# Reading a nanobody interface on a bacterial DNA-binding protein

How does a binder grip a site made largely of loops? Their exposed backbone groups are content to hydrogen-bond with water, and the hydrophobic side chains are scattered among polar and charged ones. A bacterial DNA-binding protein poses this problem for a nanobody. Every structure and binding effect described here is computed, not measured.

Target sequence: MNKLRVVIDTNILVSSILIQSSLPDIAFKAARKNGIILLSDVTSQELQEVLTRSKFDQYISLDIRYQFLTKIKLESEQIFISELIKECRDPKDNKFLEVAVNGNATYIITGDKDLLELHPFRGISILTPRQFLELIGEAQP

Starting nanobody: QVQLQESGGGLVQAGGSLRLSCAASGSISNIEQSTWYRQAPGKQREWVATMFADGQLQYASSVEGRFTLSRDNAKNTVYLQMNSLKPEDTAVYYCNLVEGIPQYWGQGTQVTVSS

Predicted starting complex, target first:
């Protein structure tokens, strides 16, 4: 029995740190508990760039955001991207498909409609946080 | 414990057909996805085809129209019918089953297509 291999959209990770016990946060924690989160250099860089923006200073200290970044990079599997993907209407979203394909992901967790509309993609399920939690049997009452 | 057994591989001439089977032993419930992958020597593993719980089917463009997925629930078996085989289809074919959190892999079956 193998653990889950999960790609998580940058906005879901940002939402998880901003709002404790939100659906994004619960989904993120469930993915960590039951499997491994996959990152590429590009998705790691995006997460760092987004989370270090000064607009978040009023919500969460920069120290806590760096602690989160350090922890997620340490606990995630880093995926080398050899096959590029050009399927999304917004090309910047293709990076999540690339991580998933090159990393043999089972799930992508996202709120992005452009990504969700591609579900299913090459045997990869593209789900909202709620759909993911329901599918793995960890849905909130 | 679930174990997967692939079978049906072998040597076949170009233009020929093979049917691969993926039989699951043990108790399986709530299969969300049944997927075939293939890996040629020196190449990355390639997605071939997936069947979802609702019966939805997806195929890689390289095999669409030539390969067909099906399922026999009574035998707890998933099939990959491969028609009009090409030398480029030569690979070890792997079956993968996903039950939400747990997933299972077979050991693979060799398919060799001679010119």
């Amino acid at each position: 029995m193998n653990k889950l291999r999960v790609v998580i959209d940058t906005n879901i990770l940002v939402s998880s740190i901003l709002i404790q016990s939100s659906l994004p946060d619960i989904a993120f924690k469930a993915a960590r508990k039951n499997g491994i989160i996959l990152l590429s250099d590009v998705t790691s860089q995006e997460l760092q760039e987004v989370l270090t923006r000064s607009k978040f200073d009023q919500y969460i200290s920069l120290d806590i955001r760096y602690q989160f970044l350090t922890k997620i990079k340490l606990e995630s599997e880093q995926i080398f991207i050899s096959e590029l993907i050009k399927e999304c209407r917004d090309p910047k979203d293709n990076k999540f498909l690339e991580v998933a394909v090159n990393g043999n992901a089972t799930y992508i967790i996202t709120g992005d409609k452009d990504l969700l509309e591609l579900h299913p993609f090459r045997g990869i399920s593209i789900l909202t946080p709620r759909q993911f939690l329901e599918l793995i049997g960890e849905a909130q009452p | 414990q679930v174990q997967l057994q692939e079978s049906g591989g072998g040597l076949v001439q170009a233009g020929g057909s093979l049917r691969l089977s993926c039989a699951a032993s043990g108790s399986i419930s709530n299969i969300e996805q049944s997927t075939w992958y293939r890996q040629a020597p020196g190449k990355q593993r390639e997605w071939v085809a997936t069947m979802f719980a609702d019966g939805q089917l997806q195929y890689a463009s390289s095999v669409e129209g030539r390969f067909t997925l099906s399922r026999d629930n009574a035998k707890n078996t998933v099939y990959l019918q491969m028609n009009s085989l090409k030398p480029e289809d030569t690979a070890v074919y792997y079956c993968n089953l996903v039950e939400g959190i747990p997933q299972y892999w077979g050991q693979g079956t060799q398919v060799t297509v001679s010119s």

Numbering is sequential along each chain and follows no antibody scheme. At the start, the binder's CDR2, its framework residue Trp47 and its CDR1 residue Gln33 gather around the target stretch from Pro120 to Ser125. CDR3 meets the target's N-terminus and nearby helices and strands. Each mutant is built from, and compared with, the best design so far, called the reference.

## 1. Phe52Ile/Gln58Tyr

Q: In CDR2, Phe52 rests on target Pro120 and Gly123, while Gln58 touches Pro120 and hydrogen-bonds to its backbone. Evaluate Phe52Ile/Gln58Tyr: better binder, worse binder, or equivalent?

A: A worse binder is predicted, and no reliable pose emerges. Losing a flat ring or a hydrogen-bonding amide could loosen the hold on this loop, but the two effects cannot be separated.

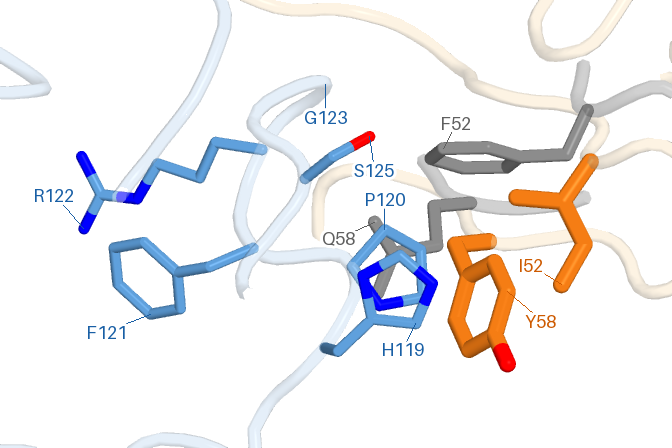
Phe52Ile/Gln58Tyr beside target Pro120, Phe121 and Gly123, with old side chains gray, new ones orange and target residues blue. In every panel, a dashed line is a polar contact in that particular model; some don't hold up in repeat predictions, and the text doesn't count them.

## 2. Gln58Glu

Q: Gln58Glu puts a carboxylate in place of the amide that bonds to the backbone of target Pro120. A colleague asks whether this mutant binds more poorly or more strongly than the reference. What is your opinion?

A: More poorly, according to the prediction. Its placement is uncertain, so contacts offer no explanation. Glutamate's side chain cannot donate a hydrogen bond as glutamine's does, which may matter in this sequence background.

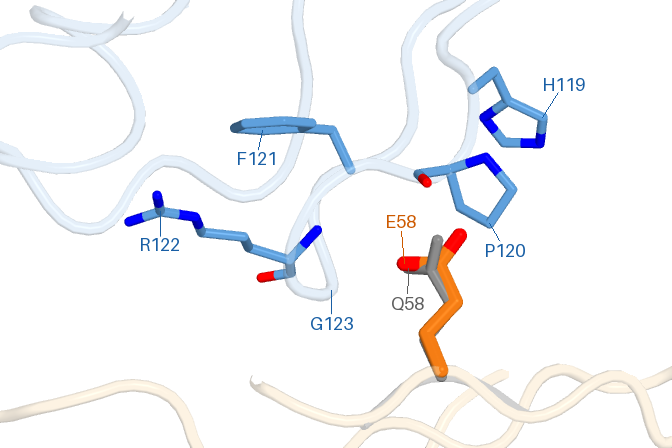
Gln58Glu laid onto the earlier design's pose, with target His119 through Gly123.

## 3. Gln58Val/Ile101Glu

Q: Binder Gln58 holds target Pro120, and Ile101 in CDR3 nestles against target Leu4, Asn34 and Ile136. How does Gln58Val/Ile101Glu alter the way the binder recognises the target?

A: Predicted recognition worsens, with no trustworthy structure to inspect. Valine has no hydrogen-bonding side chain, and glutamate brings charge toward hydrophobic neighbours. Either could be responsible.

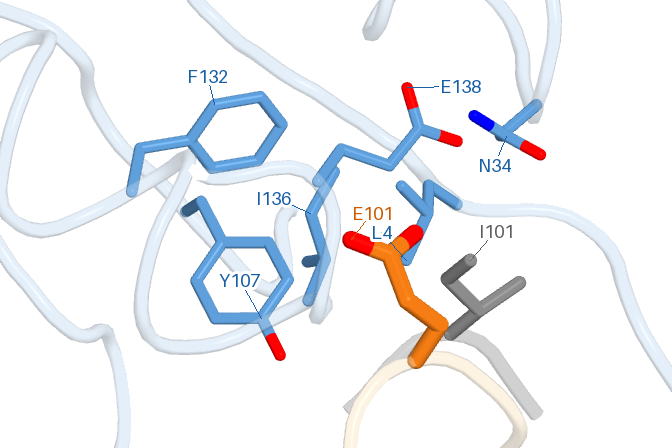
Ile101Glu laid onto the earlier design's pose, near target Leu4, Asn34, Ile136 and Glu138.

## 4. Pro102Val

Q: Pro102 in CDR3 leans on target Met1. How would you characterise the impact of Pro102Val on the bound state?

A: The modelled bound state is about as stable as before. Valine also touches Met1, suggesting that another small nonpolar group can stand in for the proline ring. The starting design remains the reference.

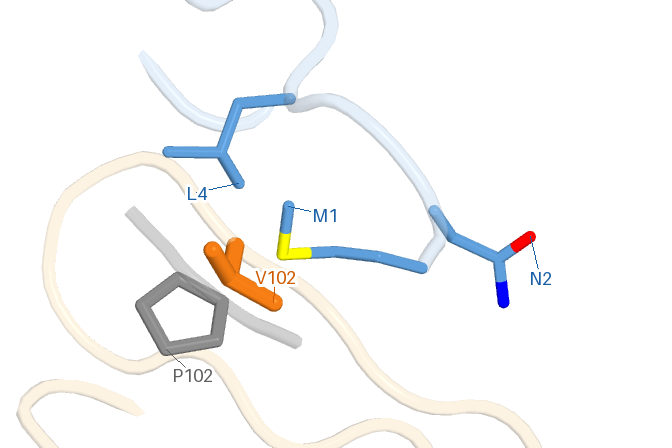
Pro102Val beside target Met1, Asn2 and Leu4.

## 5. Ile101Thr

Q: Binder Ile101 lies against target Leu4, Asn34 and Ile136. In which direction does Ile101Thr shift affinity?

A: Downward; computed affinity drops. The new contacts cannot be assigned with confidence. Threonine keeps the branched shape but offers less hydrocarbon, and its hydroxyl may shed water without finding a partner.

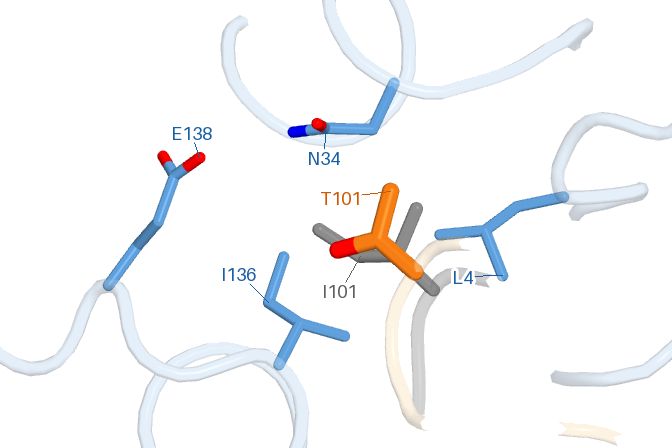
Ile101Thr among target Leu4, Asn34, Ile136 and Glu138.

## 6. Glu32Asn/Pro102Met

Q: Glu32 in CDR1 touches the target's helical Leu135, and binder Pro102 touches target Met1. Should I expect a boost, a decline or no change from Glu32Asn/Pro102Met?

A: A boost in binding is predicted, and this mutant becomes the reference. Asn32 hydrogen-bonds to the backbone of Leu135, while Met102 settles against target Asn2.

Contacts also shift elsewhere. Binder Phe52 gains target Ile124, and binder Gln58 gains target Phe121. The hydrogen bonds from binder Gln44 to target Ser82 and from binder Gly100 to target Tyr107 disappear, as does the packing of binder Val98 against target Thr106. The nanobody may be seating itself more closely on the Pro120 loop, though neither replacement can be credited alone.

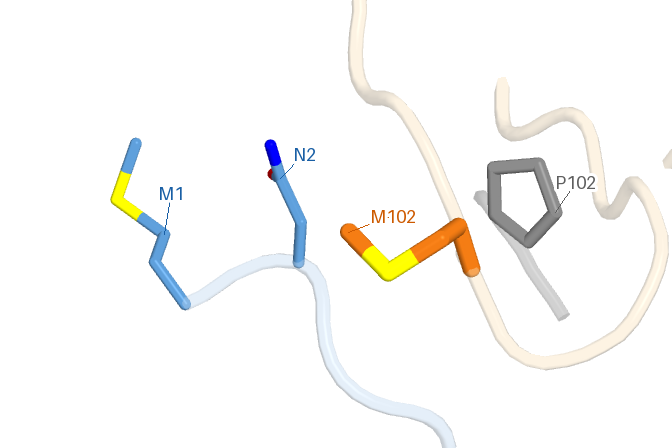
Pro102Met beside target Met1 and Asn2.

## 7. Gln103Glu

Q: Gln103 in CDR3 lies against target Asn2, pairs with it backbone to backbone, and hydrogen-bonds to the backbone of target Lys3. Evaluate Gln103Glu: better binder, worse binder, or equivalent?

A: A far worse binder is predicted, without a dependable pose. The two side chains are nearly the same shape, so the likely cause is the added charge or the loss of the amide as a donor to the target backbone.

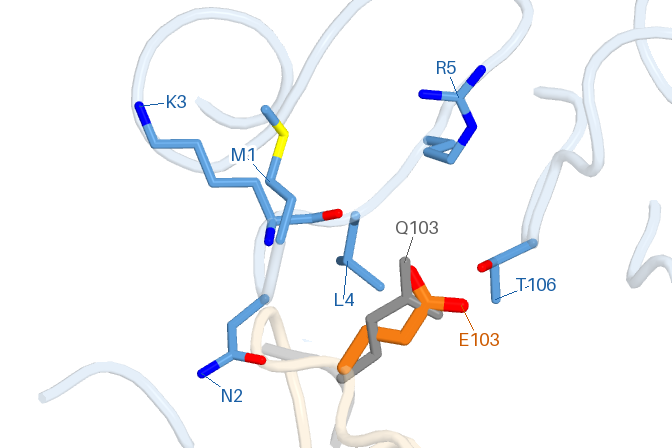
Gln103Glu with target Met1 through Arg5 and Thr106.

## 8. Val98Tyr

Q: Val98 in CDR3 only grazes target Leu4, Thr106 and Tyr107. My colleague wonders how the Val98Tyr mutant binds compared with the reference. What do you think?

A: It is expected to bind far more poorly, and its position on the target is unresolved. Light contact need not mean spare room: a tyrosine ring may crowd the interface or disturb CDR3 itself.

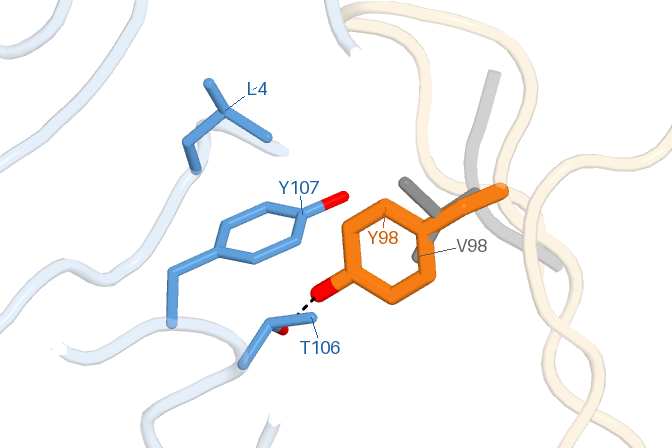
Val98Tyr near target Leu4, Thr106 and Tyr107.

## 9. Thr50Phe/Phe52Tyr

Q: In CDR2, Thr50 sits against target Gly123, and Phe52 spans target Pro120, Gly123, Ile124 and Ser125. How does Thr50Phe/Phe52Tyr alter recognition?

A: Modelled recognition worsens greatly, and no convincing complex results. Glycine lets a partner come close to the backbone, so added bulk may push the surfaces apart. The share due to each replacement is unknown.

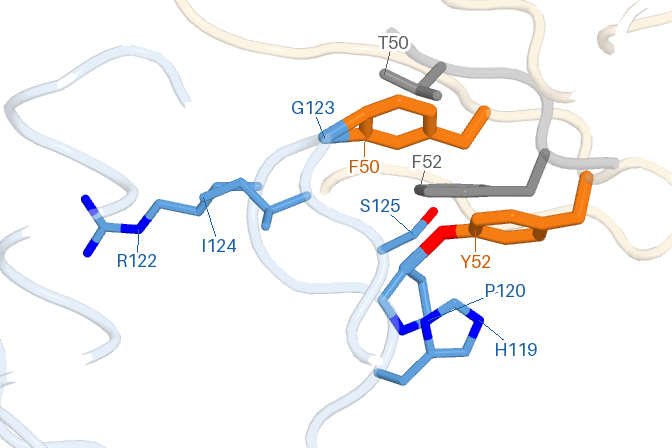
Thr50Phe/Phe52Tyr near target Pro120, Gly123, Ile124 and Ser125.

## 10. Ile101Lys

Q: In the present reference, binder Ile101 touches target Asn34 and Ile136. How would you characterise the impact of Ile101Lys on the bound state?

A: Its computed stability is essentially unaltered, so isoleucine stays. Lysine keeps the Asn34 contact and trades Ile136 for packing and a salt bridge with target Glu138. Binder Asn32 and Val98 gain packing against target Leu135 and Thr106 respectively, while binder Phe52 and Gln58 lose target Ile124 and Phe121. The gains and losses plausibly cancel.

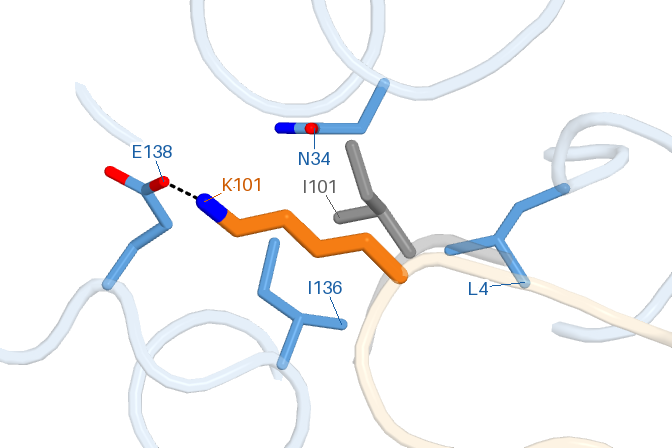
Ile101Lys among target Leu4, Asn34, Ile136 and Glu138.

## 11. Phe52Val

Q: The ring of binder Phe52 covers target Pro120, Gly123, Ile124 and Ser125. Predict the direction in which Phe52Val shifts affinity.

A: Downward; affinity is predicted to fall. Valine reaches only Pro120. Around target Gly123, binder Thr50 gains a hydrogen bond to the backbone, but Gln58 loses its own and Trp47 loses its packing. The broad ring probably both covers the loop and helps its neighbours sit well.

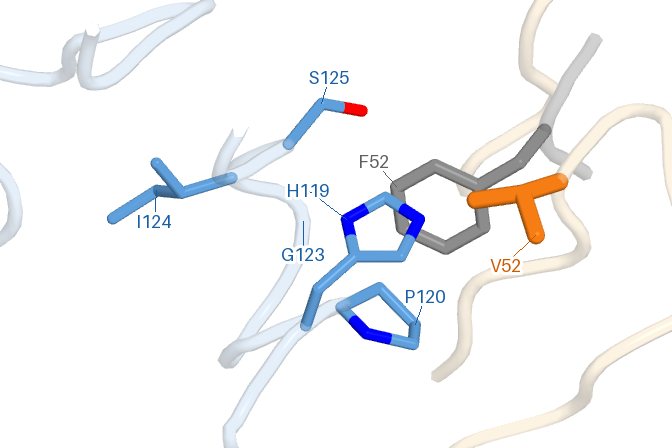
Phe52Val facing target Pro120, Gly123, Ile124 and Ser125.

## 12. Gln58Glu

Q: Binder Gln58 now touches target Pro120 and Phe121 and hydrogen-bonds to the backbones of Pro120, Arg122 and Gly123. Should I expect a boost, a decline or no change from Gln58Glu on this reference?

A: Expect a large boost in predicted binding; this mutant becomes the reference. Glu58 gives up the hydrogen bond to Pro120, keeps those to Arg122 and Gly123, and lies along Pro120, Phe121 and Arg122. Binder Asp54 also gains a hydrogen bond to target His119.

The same replacement is unfavourable in mutant 2, and the backgrounds differ only by Glu32Asn/Pro102Met. That pair may position residue 58 where a carboxylate, a strong acceptor, can face the loop's backbone NH groups.

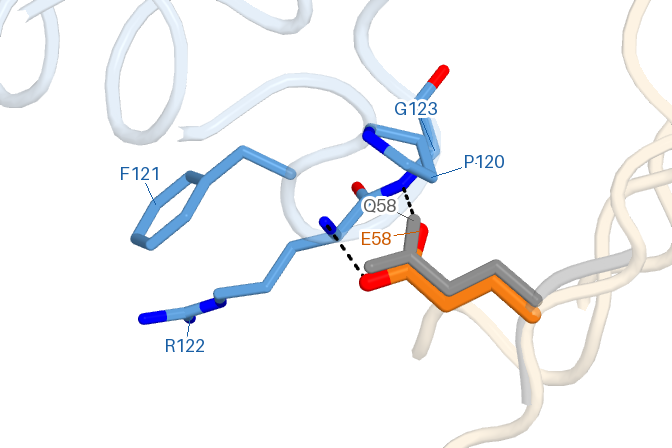
Gln58Glu beside target Pro120, Phe121, Arg122 and Gly123.

## 13. Gly100Arg/Tyr104Arg

Q: In CDR3, Gly100 just brushes target Leu4, Leu135 and Ile136, and Tyr104 has only faint contact with target Asn2. Evaluate Gly100Arg/Tyr104Arg: better binder, worse binder, or equivalent?

A: A better binder is predicted, and both replacements are carried forward. Arg100 rests on Ile136, while Arg104 makes no lasting contact with the target. Binder Ile101 loses Ile136, and binder Val98 loses target Leu4. The long hydrocarbon stem of Arg100 may cover the helix usefully, but an indirect contribution from Arg104 cannot be excluded.

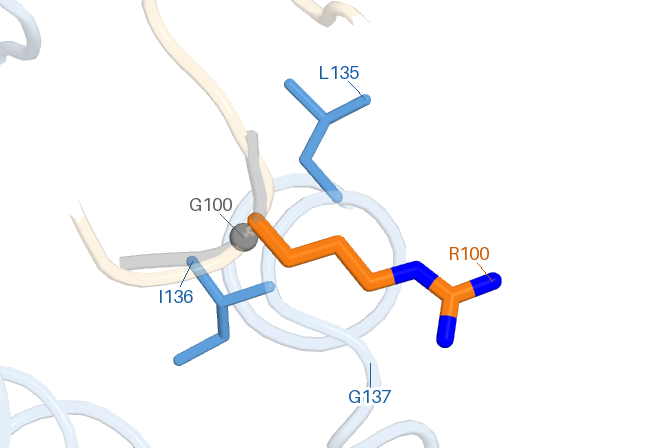
Gly100Arg beside target Leu135, Ile136 and Gly137.

## 14. Phe52Gln/Gln103Tyr

Q: Binder Phe52 still covers target Pro120 and Gly123 through Ser125, while binder Gln103 bonds to the backbones of target Asn2 and Lys3. My colleague asks whether Phe52Gln/Gln103Tyr weakens or strengthens binding. Your view?

A: Computed binding is far weaker, and the mutant cannot be placed reliably. Losing the ring at 52 and the amide at 103 could both hurt, as mutants 11 and 7 suggest, although this pair isolates neither.

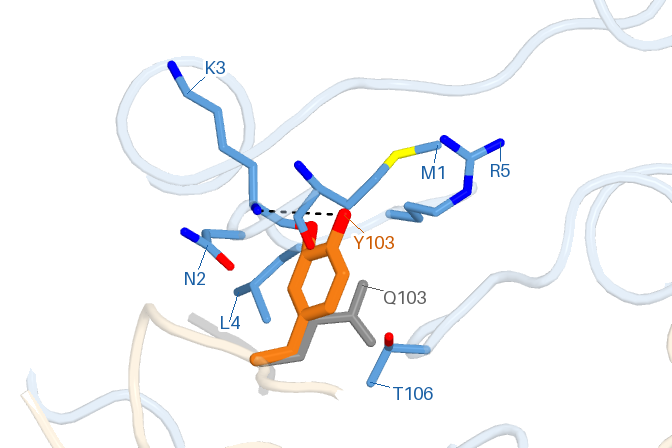
Gln103Tyr with target Met1 through Arg5 and Thr106.

## 15. Ile101Val

Q: Binder Ile101 now packs only against target Asn34. How does Ile101Val alter recognition?

A: Predicted recognition is about the same, and the reference stands. Valine preserves the Asn34 contact, so isoleucine's extra carbon seems to add little in this setting.

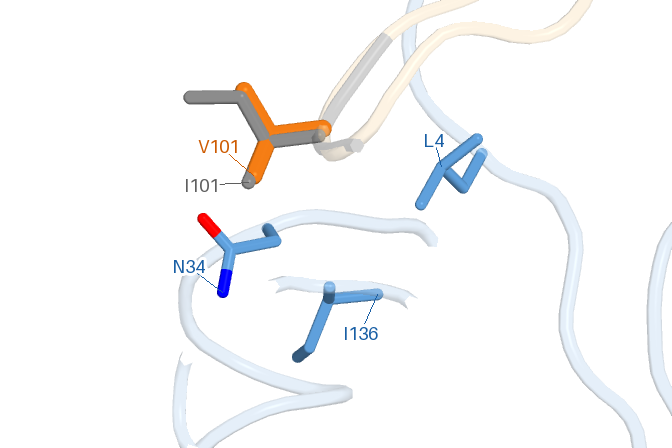
Ile101Val near target Leu4, Asn34 and Ile136.

## What this target wants from a binder

The best design is mutant 13, which carries Glu32Asn/Gln58Glu/Gly100Arg/Pro102Met/Tyr104Arg. It is predicted to bind far better than the starting nanobody, and its interface is modelled with confidence.

Final sequence: QVQLQESGGGLVQAGGSLRLSCAASGSISNINQSTWYRQAPGKQREWVATMFADGQLEYASSVEGRFTLSRDNAKNTVYLQMNSLKPEDTAVYYCNLVERIMQRWGQGTQVTVSS

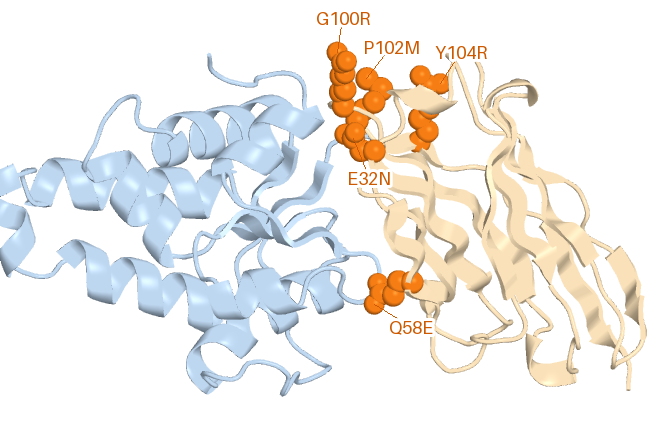
The whole final complex, with the target pale blue, the binder pale orange and side chains that differ from the start as orange spheres.

The predictions favour a binder that hydrogen-bonds to exposed target backbone and packs closely beside those bonds. At the target's Pro120 loop, they favour a phenylalanine ring at binder position 52, accompanied by Gln33, Trp47 and a compact Thr50. Glutamate at 58 is strongly favoured with Asn32 and Met102 present, yet disfavoured in the starting background.

At the target's N-terminus, the predictions favour a neutral amide at binder position 103, with Met102 alongside. On the helix bearing target Leu135 and Ile136, binder Asn32 supplies a hydrogen bond and Arg100 supplies packing, though each is tested only as part of a pair. Position 101 is more forgiving, accepting lysine or valine in later backgrounds without a clear gain.

The predictions argue against a carboxylate at 103, a bulky tyrosine at 98, shrinking Phe52 to valine, enlarging 50 and 52 together, and threonine at 101 in the starting design. They also caution against discarding a replacement for good once the interface around it has shifted.